# Fitting a minibinder to an FMN reductase-like protein

Our target was an NADPH-dependent FMN reductase-like domain-containing protein from Bacteroidota, or possibly a single domain of it.

Target sequence: MSQPLIILSSNRRNSNTEKFVKELYGDNPYHLINLLDHHIQPYSYGGVYSADDGFNEIVNVMLEHDDITFATPVYWYTMSGLLKTFIDRLTDIVTIDKEKGKQMKGKSISVIAAGSDLTLPEGFEIPFKLTALYFNMVFKGVTYKPFEEK

The starting minibinder, 92 residues long: SEVERRLDRIRRAARDGASSEELLAALSEAARLASGSPAERRAVRQVAYEIVEEFQRRLDEYEESGEDNDEAWDDYTRFMDGFGPLIMFLAQ

Structure prediction before any mutation:
Amino acid sequence: MSQPLIILSSNRRNSNTEKFVKELYGDNPYHLINLLDHHIQPYSYGGVYSADDGFNEIVNVMLEHDDITFATPVYWYTMSGLLKTFIDRLTDIVTIDKEKGKQMKGKSISVIAAGSDLTLPEGFEIPFKLTALYFNMVFKGVTYKPFEEK
Amino acid sequence: SEVERRLDRIRRAARDGASSEELLAALSEAARLASGSPAERRAVRQVAYEIVEEFQRRLDEYEESGEDNDEAWDDYTRFMDGFGPLIMFLAQ
């Protein structure tokens, strides 16, 4: 039984999103991947990326975990651009690396979100829910916290 | 109703092995006809989810057989590419 995997997608270190993850987990263990530590190029129709691109490394870690959580700030009613870049790259595991996409079956997707508005934007969860369904995964929902200031 | 008759045909077609293209075209037409009726939109939505389950069952059958299931996977992902927009249309 694996630890939860948290893929943190805030655009800055020591963000409110990261603080919220720590608050939710307390002393419970989790595996953290901070997308700021990885170079992830935007999706390319040709499927060719520089040698330092980190997408495949992160996917390989995801395959070792049953529970995947995306932790993102709410920017302009949706996930961060950093997370969106990663999500766009999931096209690779549907097309050129299909075996990895098939191996997502049965895993869970959860979302942790932090934003300045009192409530989560309507429809915020839909891309995650449909992505989970696409890969035969189980969507567990979004946990949201408004933060008082920066 | 006409929407219900179309949905029955879609269910039968899915059980009979219809492709993603055939099923998406039929679901899209049913969705268009149901656009003015919340009850009919919910029925179309429910059948769309049933079709996802049917494709997942087809993938499970290939996995059990030990055969390469890339063609079945491609058909499934083609359906899912149309499924998302369909569900969002029906959510109105």
């Amino acid at each position: 039984m694996s630890q939860p995997l948290i893929i943190l997608s805030s655009n800055r270190r020591n963000s409110n999103t990261e603080k919220f993850v720590k608050e939710l987990y307390g002393d419970n263990p989790y595996h953290l991947i901070n997308l700021l530590d990885h170079h992830i190029q935007p999706y390319s129709y040709g499927g060719v990326y520089s040698a330092d691109d980190g997408f495949n490394e992160i996917v390989n870690v995801m395959l070792e975990h049953d529970d995947i959580t995306f932790a993102t700030p709410v920017y302009w009613y949706t996930m961060s651009g950093l997370l969106k870049t990663f999500i766009d790259r999931l096209t690779d595991i549907v097309t050129i690396d299909k075996e990895k996409g098939k191996q997502m079956k049965g895993k869970s997707i959860s979302v942790i979100a932090a934003g300045s508005d009192l409530t989560l934007p309507e429809g915020f969860e839909i891309p995650f829910k449909l992505t989970a369904l696409y890969f035969n995964m189980v969507f567990k929902g979004v946990t949201y916290k408004p933060f008082e200031e920066k | 109703s006409e929407v219900e008759r179309r949905l029955d045909r879609i269910r039968r077609a899915a059980r009979d092995g219809a492709s993603s293209e055939e099923l998406l075209a039929a679901l899209s037409e049913a969705a268009r006809l149901a656009s003015g009726s919340p009850a009919e939109r919910r029925a179309v939505r429910q059948v769309a989810y049933e079709i996802v389950e049917e494709f997942q069952r087809r993938l499970d059958e290939y996995e059990e057989s030990g055969e390469d299931n890339d063609e079945a996977w491609d058909d499934y992902t083609r359906f899912m590419d149309g499924f998302g927009p369909l569900i969002m249309f029906l959510a109105q």

Picture the target's site in two parts. One was a largely hydrophobic helical patch formed by L130, L133 and Y134, with N136 in the loop beyond. The other set the hydrophobic V94 beside a run of lysines: K98 and K102 in a helix, and K105 in a loop. The binder faced this surface with helices 3 and 4.

All structures and binding effects here were computed rather than measured. A script chose the mutations, and each design was built on and compared with the current lead, the best design up to that point.

## The face of helix 4

We began with Y76F. When this mutation was made in the binder, predicted binding went down. Binder Y76 had hydrogen-bonded to target N136 and to the backbone of target L133 and Y134. Phenylalanine, lacking the hydroxyl, could only rest its ring against target Y134 and N136. Binder W73 also lost some packing. The hydroxyl's bonds were probably worth more than the nonpolar contacts that replaced them.

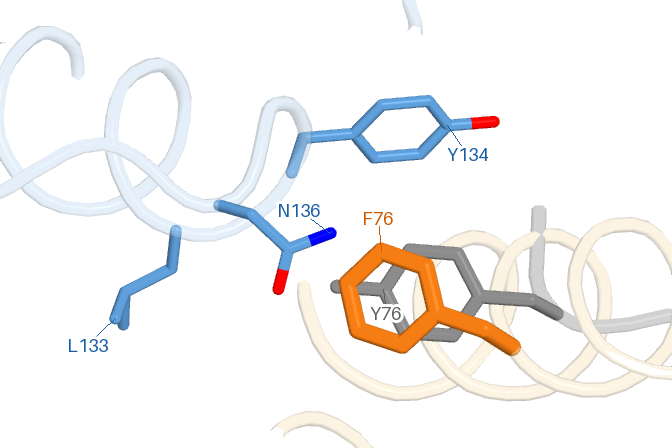
Binder Y76F with target L133, Y134 and N136, showing the old side chain in gray, the new one in orange and the target's residues in blue. Each close-up shows one of several predicted models, with close polar atoms joined by dashes; a bond that most other predictions lack is treated as absent in the text.

Here's what D70R/Y76T did to the binder: it sharply lowered predicted affinity. No reliable bound arrangement emerged, so we could reason only from the old contacts. Arginine put a positive charge where binder D70 had formed a salt bridge with target K102, and threonine was probably too short to reach the tyrosine's partners. Either could have done the damage.

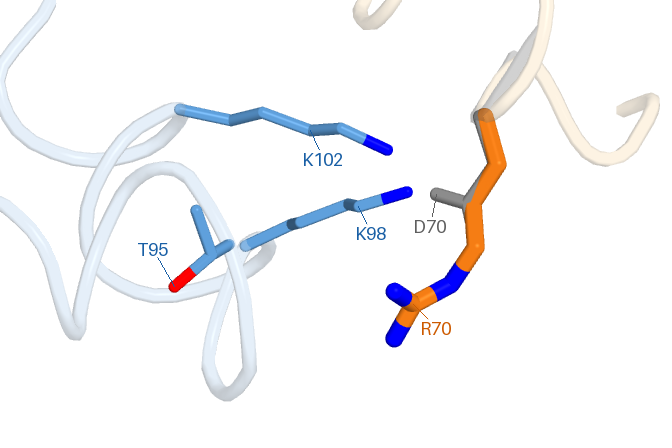
Binder D70R, overlaid on the earlier design's pose, with target T95, K98 and K102.

In the calculations, W73M/M80L appeared to compromise binding severely, and the binder's position became uncertain. Binder W73 had lain against target K98, G101 and K102 while hydrogen-bonding to the target's V94 backbone. Methionine offers neither that broad ring nor its NH donor. Branched leucine may also have fitted poorly where binder M80 had met target L133 and Y134, but we couldn't separate the effects.

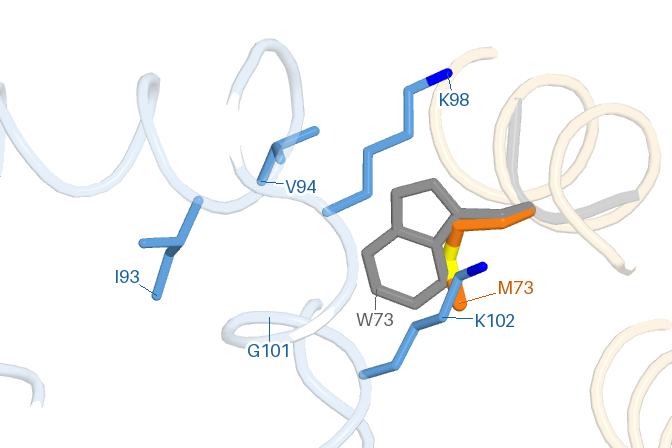
Binder W73M, overlaid on the earlier design's pose, with target I93, V94, K98, G101 and K102.

Bearing F83T, the binder was expected to hold the target about as strongly as before. The smaller threonine gave up the ring's contact with target L133, while contacts shifted elsewhere, including new packing between binder M88 and target I126. That ring seemed dispensable, or its loss was offset. The starting design remained the current lead.

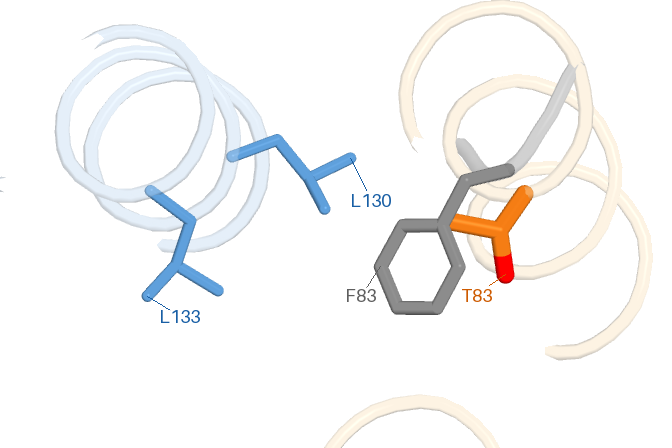
Binder F83T beside target L130 and L133.

## Helix 3 and its surroundings

In our computational screen, S65A was predicted to leave binding essentially unchanged. Neither serine nor alanine made lasting contact with the target from this helix 3 position. Alanine generally suits a helix, but that brought no evident benefit, and the mutation wasn't kept.

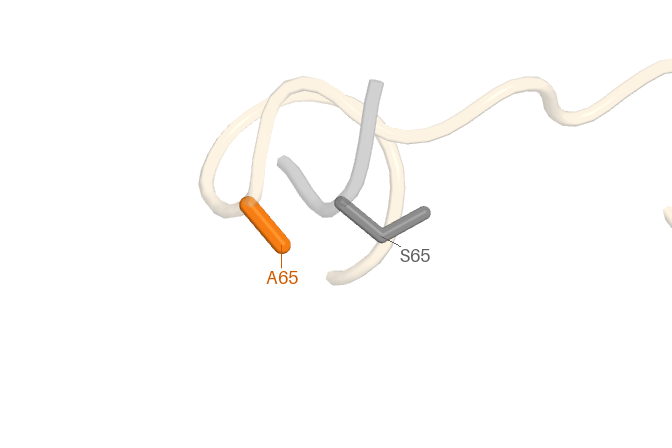
Binder S65A, with no target residue near enough to draw.

When E53H went into helix 3, modelled binding went up. The glutamate had no stable partner on the target, and histidine only grazed target L133. A turn away, however, binder Q56 moved its hydrogen bond from target N136 to the backbone of target L133. That adjustment may have helped, as may removing a charge beside a hydrophobic patch. This design became the current lead.

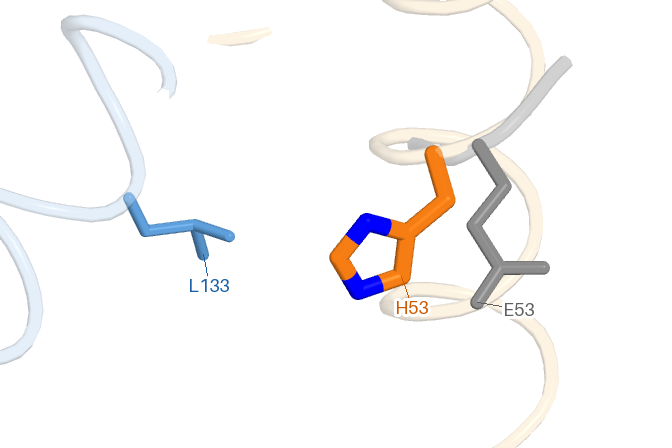
Binder E53H next to target L133.

What did N69T do? It kept predicted affinity about level. At this helix 4 position, threonine preserved the asparagine's hydrogen bond to target K102, though not its packing. Either small polar side chain seemed adequate, and the current lead kept its asparagine.

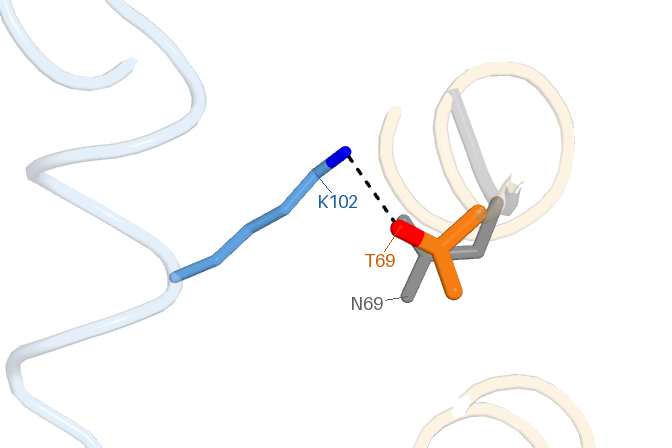
Binder N69T with target K102.

According to the calculations, A14V/S65A appeared to be neutral. Binder position 14, in helix 1, and position 65, in helix 3, had no persistent target contact before or after. Elsewhere, binder M80 regained packing against target L133, while binder R45 approached the similarly charged target K129. Neither mutation was carried forward.

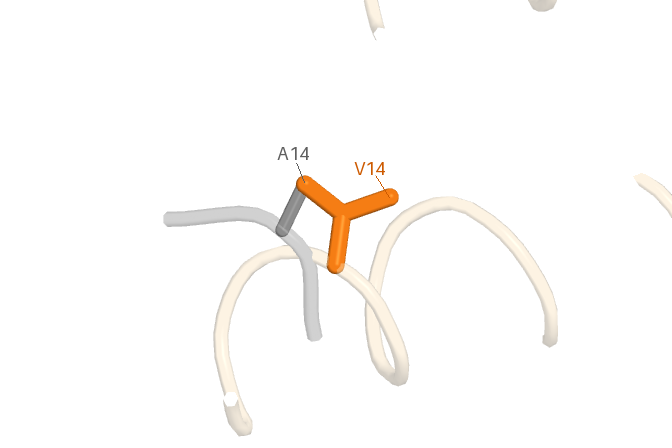
Binder A14V, with no target residue within drawing range.

Carrying D60I, the binder was predicted to bind far less strongly, and it couldn't be placed reliably. Binder D60, on helix 3, had formed a salt bridge with K105 in a target loop. Isoleucine cannot pair with a lysine's charge, so the result suggested that this bridge was an anchor, even with binder E63 available to the same lysine.

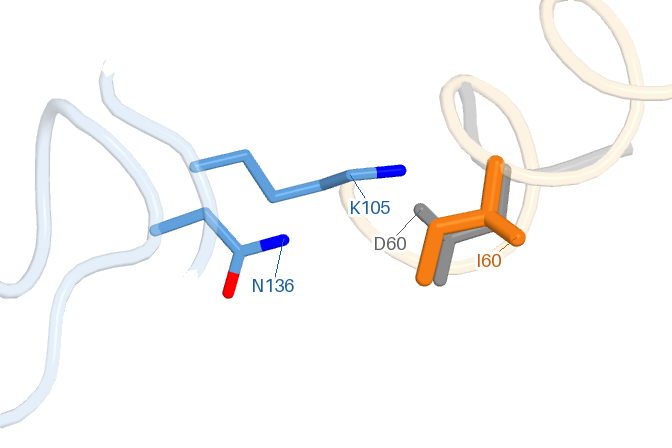
Binder D60I, superimposed on the earlier design's pose, with target K105 and N136.

## Around target L133 and N136

Our screen predicted that Q56H/N69T would strengthen binding. On helix 3, binder H56 retained the glutamine's hydrogen bond to the target's L133 backbone and its packing against target N136. It added packing against that leucine and a hydrogen bond to that asparagine, as a flat ring with polar nitrogens can. Binder T69 still bonded to target K102.

Because N69T alone had been neutral in the same background, the histidine was the likely source of the gain. Both mutations joined E53H in the current lead.

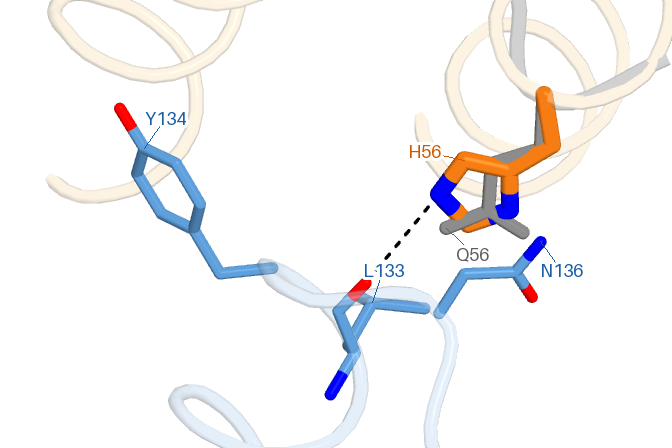
Binder Q56H among target L133, Y134 and N136.

Here's what came of Y49R/D70E: computed affinity fell steeply, leaving no trustworthy bound structure. Binder Y49, on helix 3, had leaned on target L133, a hydrophobic partner that charged arginine might suit poorly. Binder D70 had paired with target K102 while sitting near the negative target E99, so a longer acid might have upset that balance. The blame couldn't be assigned to either alone.

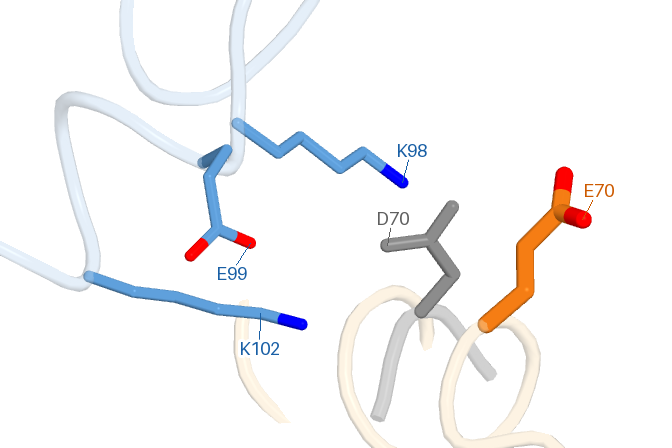
Binder D70E with target K98, E99 and K102.

As modelled, H56Q/Y76F appeared to weaken binding greatly, and the new contacts couldn't be established. Restoring glutamine removed the binder's histidine ring from target L133 and N136, while phenylalanine removed the hydroxyl that bonded to the target's Y134 backbone. Both losses plausibly mattered, in keeping with the earlier designs at these positions.

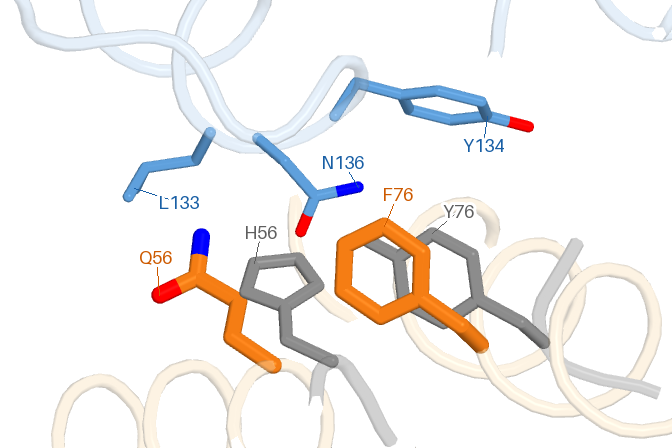
Binder H56Q/Y76F with target L133, Y134 and N136.

## Behind the interface and along the lysines

With L24V in helix 2, the binder was predicted to bind more strongly. Neither leucine nor valine held any steady contact with the target, although binder T77 recovered packing against target V94 that had been lost with Q56H/N69T. Perhaps the smaller side chain altered how the helices settled together, but the contacts didn't really explain the gain. L24V was carried into the current lead.

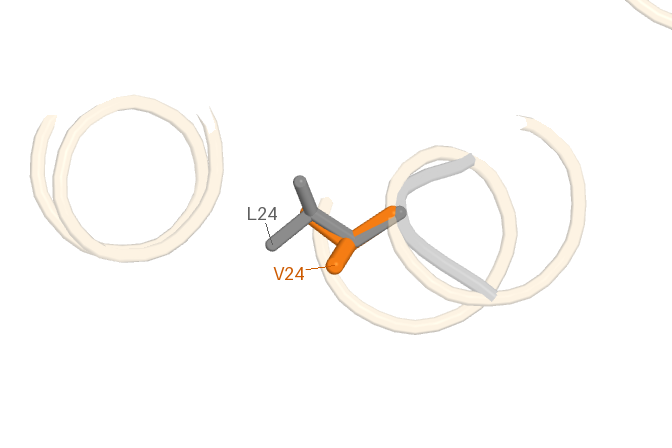
Binder L24V, with no target residue close enough to show.

In our screen, D60W/W73D was predicted to weaken binding drastically, with no dependable placement on the target. The pair removed both the acid facing target K105 and the ring spread across target V94, K98 and K102. You might expect aspartate to suit those lysines, but it could hardly reproduce tryptophan's packing. Either mutation may have been costly.

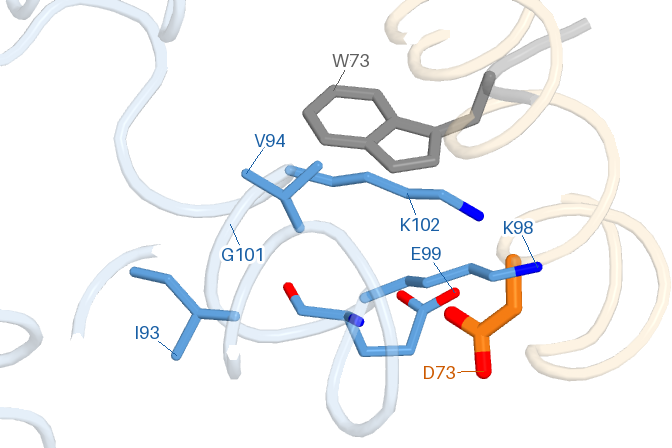
Binder W73D, superimposed on the earlier design's pose, with target I93, V94, K98, E99, G101 and K102.

## The patch from target I126 to L133

When M88F was made in helix 4, predicted binding dropped. The methionine had no regular target contact, whereas phenylalanine nestled against target I126 and L130. But binder H56 and F83 both lost their packing against target L133, and the histidine lost its hydrogen bond to target N136. Accommodating the ring may have pulled the binder away from more valuable contacts.

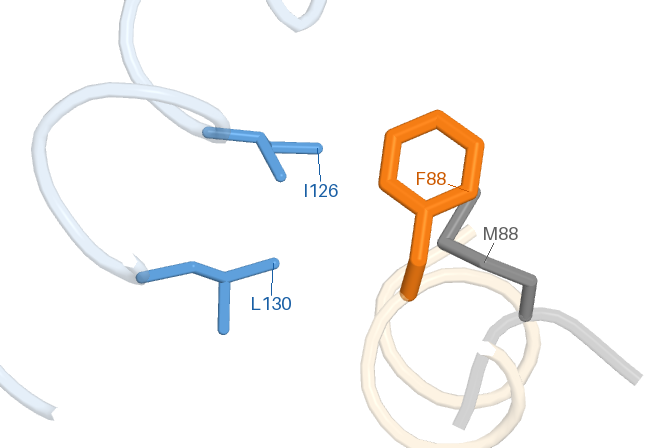
Binder M88F beside target I126 and L130.

And what did Y49E/M88F do? It lowered expected affinity relative to the current lead. Binder F88 again met target I126 and L130, and binder H56 suffered the same losses. Meanwhile, binder E49 only brushed target L133, where tyrosine had packed. The added hydrophobic contact apparently didn't cover these costs.

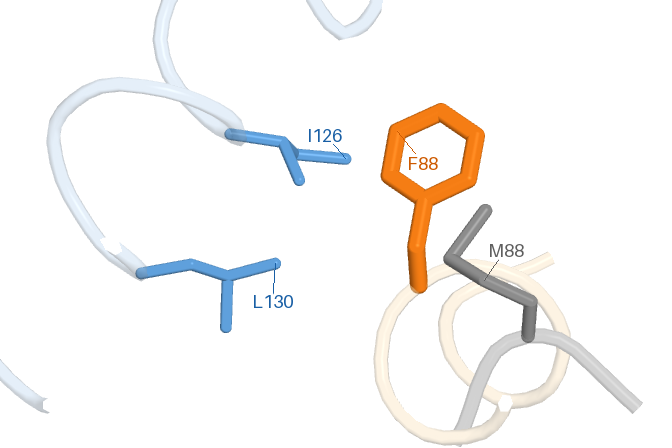
Binder M88F, from the Y49E/M88F design, with target I126 and L130.

Going by the calculations, Y49E alone appeared to compromise binding. Glutamate hardly reached target L133, and binder H56 lost its hold on that leucine and its hydrogen bond to target N136, bonding instead to the target's Y134 backbone. Binder I87 and A91 picked up contacts with target L130 and I126, respectively. A charged side chain seemed a poor substitute for the aromatic ring, and the current lead stayed as it was.

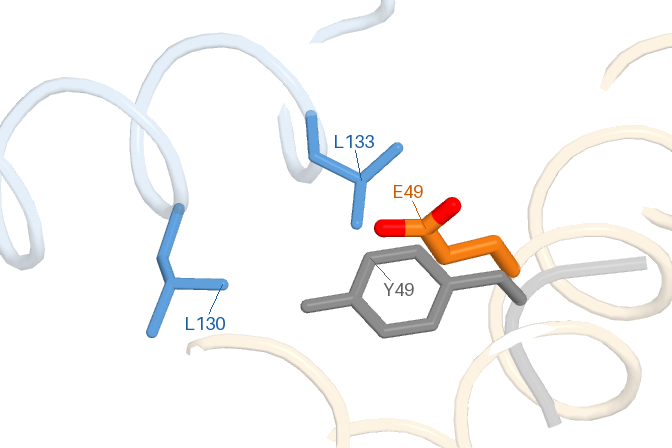
Binder Y49E with target L130 and L133.

## The interface as a whole

The best design carried L24V/E53H/Q56H/N69T. It was predicted to bind far better than the starting design, and its interface was modelled with confidence.

Final sequence: SEVERRLDRIRRAARDGASSEELVAALSEAARLASGSPAERRAVRQVAYEIVHEFHRRLDEYEESGEDTDEAWDDYTRFMDGFGPLIMFLAQ

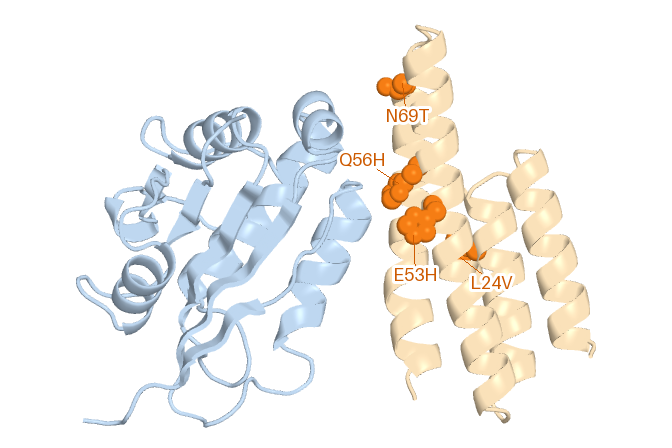
The whole final complex, with the target in pale blue, the binder in pale orange and the side chains that differ from the start as orange spheres.

So what did this target want? Around target L133, the predictions favored hydrophobic cover from binder Y49 and V52, with histidines at binder positions 53 and 56, the latter both packing and hydrogen-bonding. At target Y134, they favored binder Y76, whose hydroxyl reached the backbone, with binder T77 and M80 packing alongside.

Along the lysines, the favored designs kept the large ring of binder W73 against target V94, K98 and K102. They also kept acids opposite the positive charges: binder D60 and E63 for target K105, binder D70 for target K102, and binder D74 for target K98. Of these residues, only D60 was mutated alone, so its case was the clearest. Binder position 69 accepted either small polar residue, position 83 tolerated threonine, and valine was preferred at position 24, away from the interface.

The predictions argued against hydrophobic replacements for binder D60, removing the hydroxyl of binder Y76, putting a charge at binder position 49, or placing phenylalanine at binder position 88. Extra packing near target I126 and L130 wasn't favored when it came at the expense of binder H56's contacts.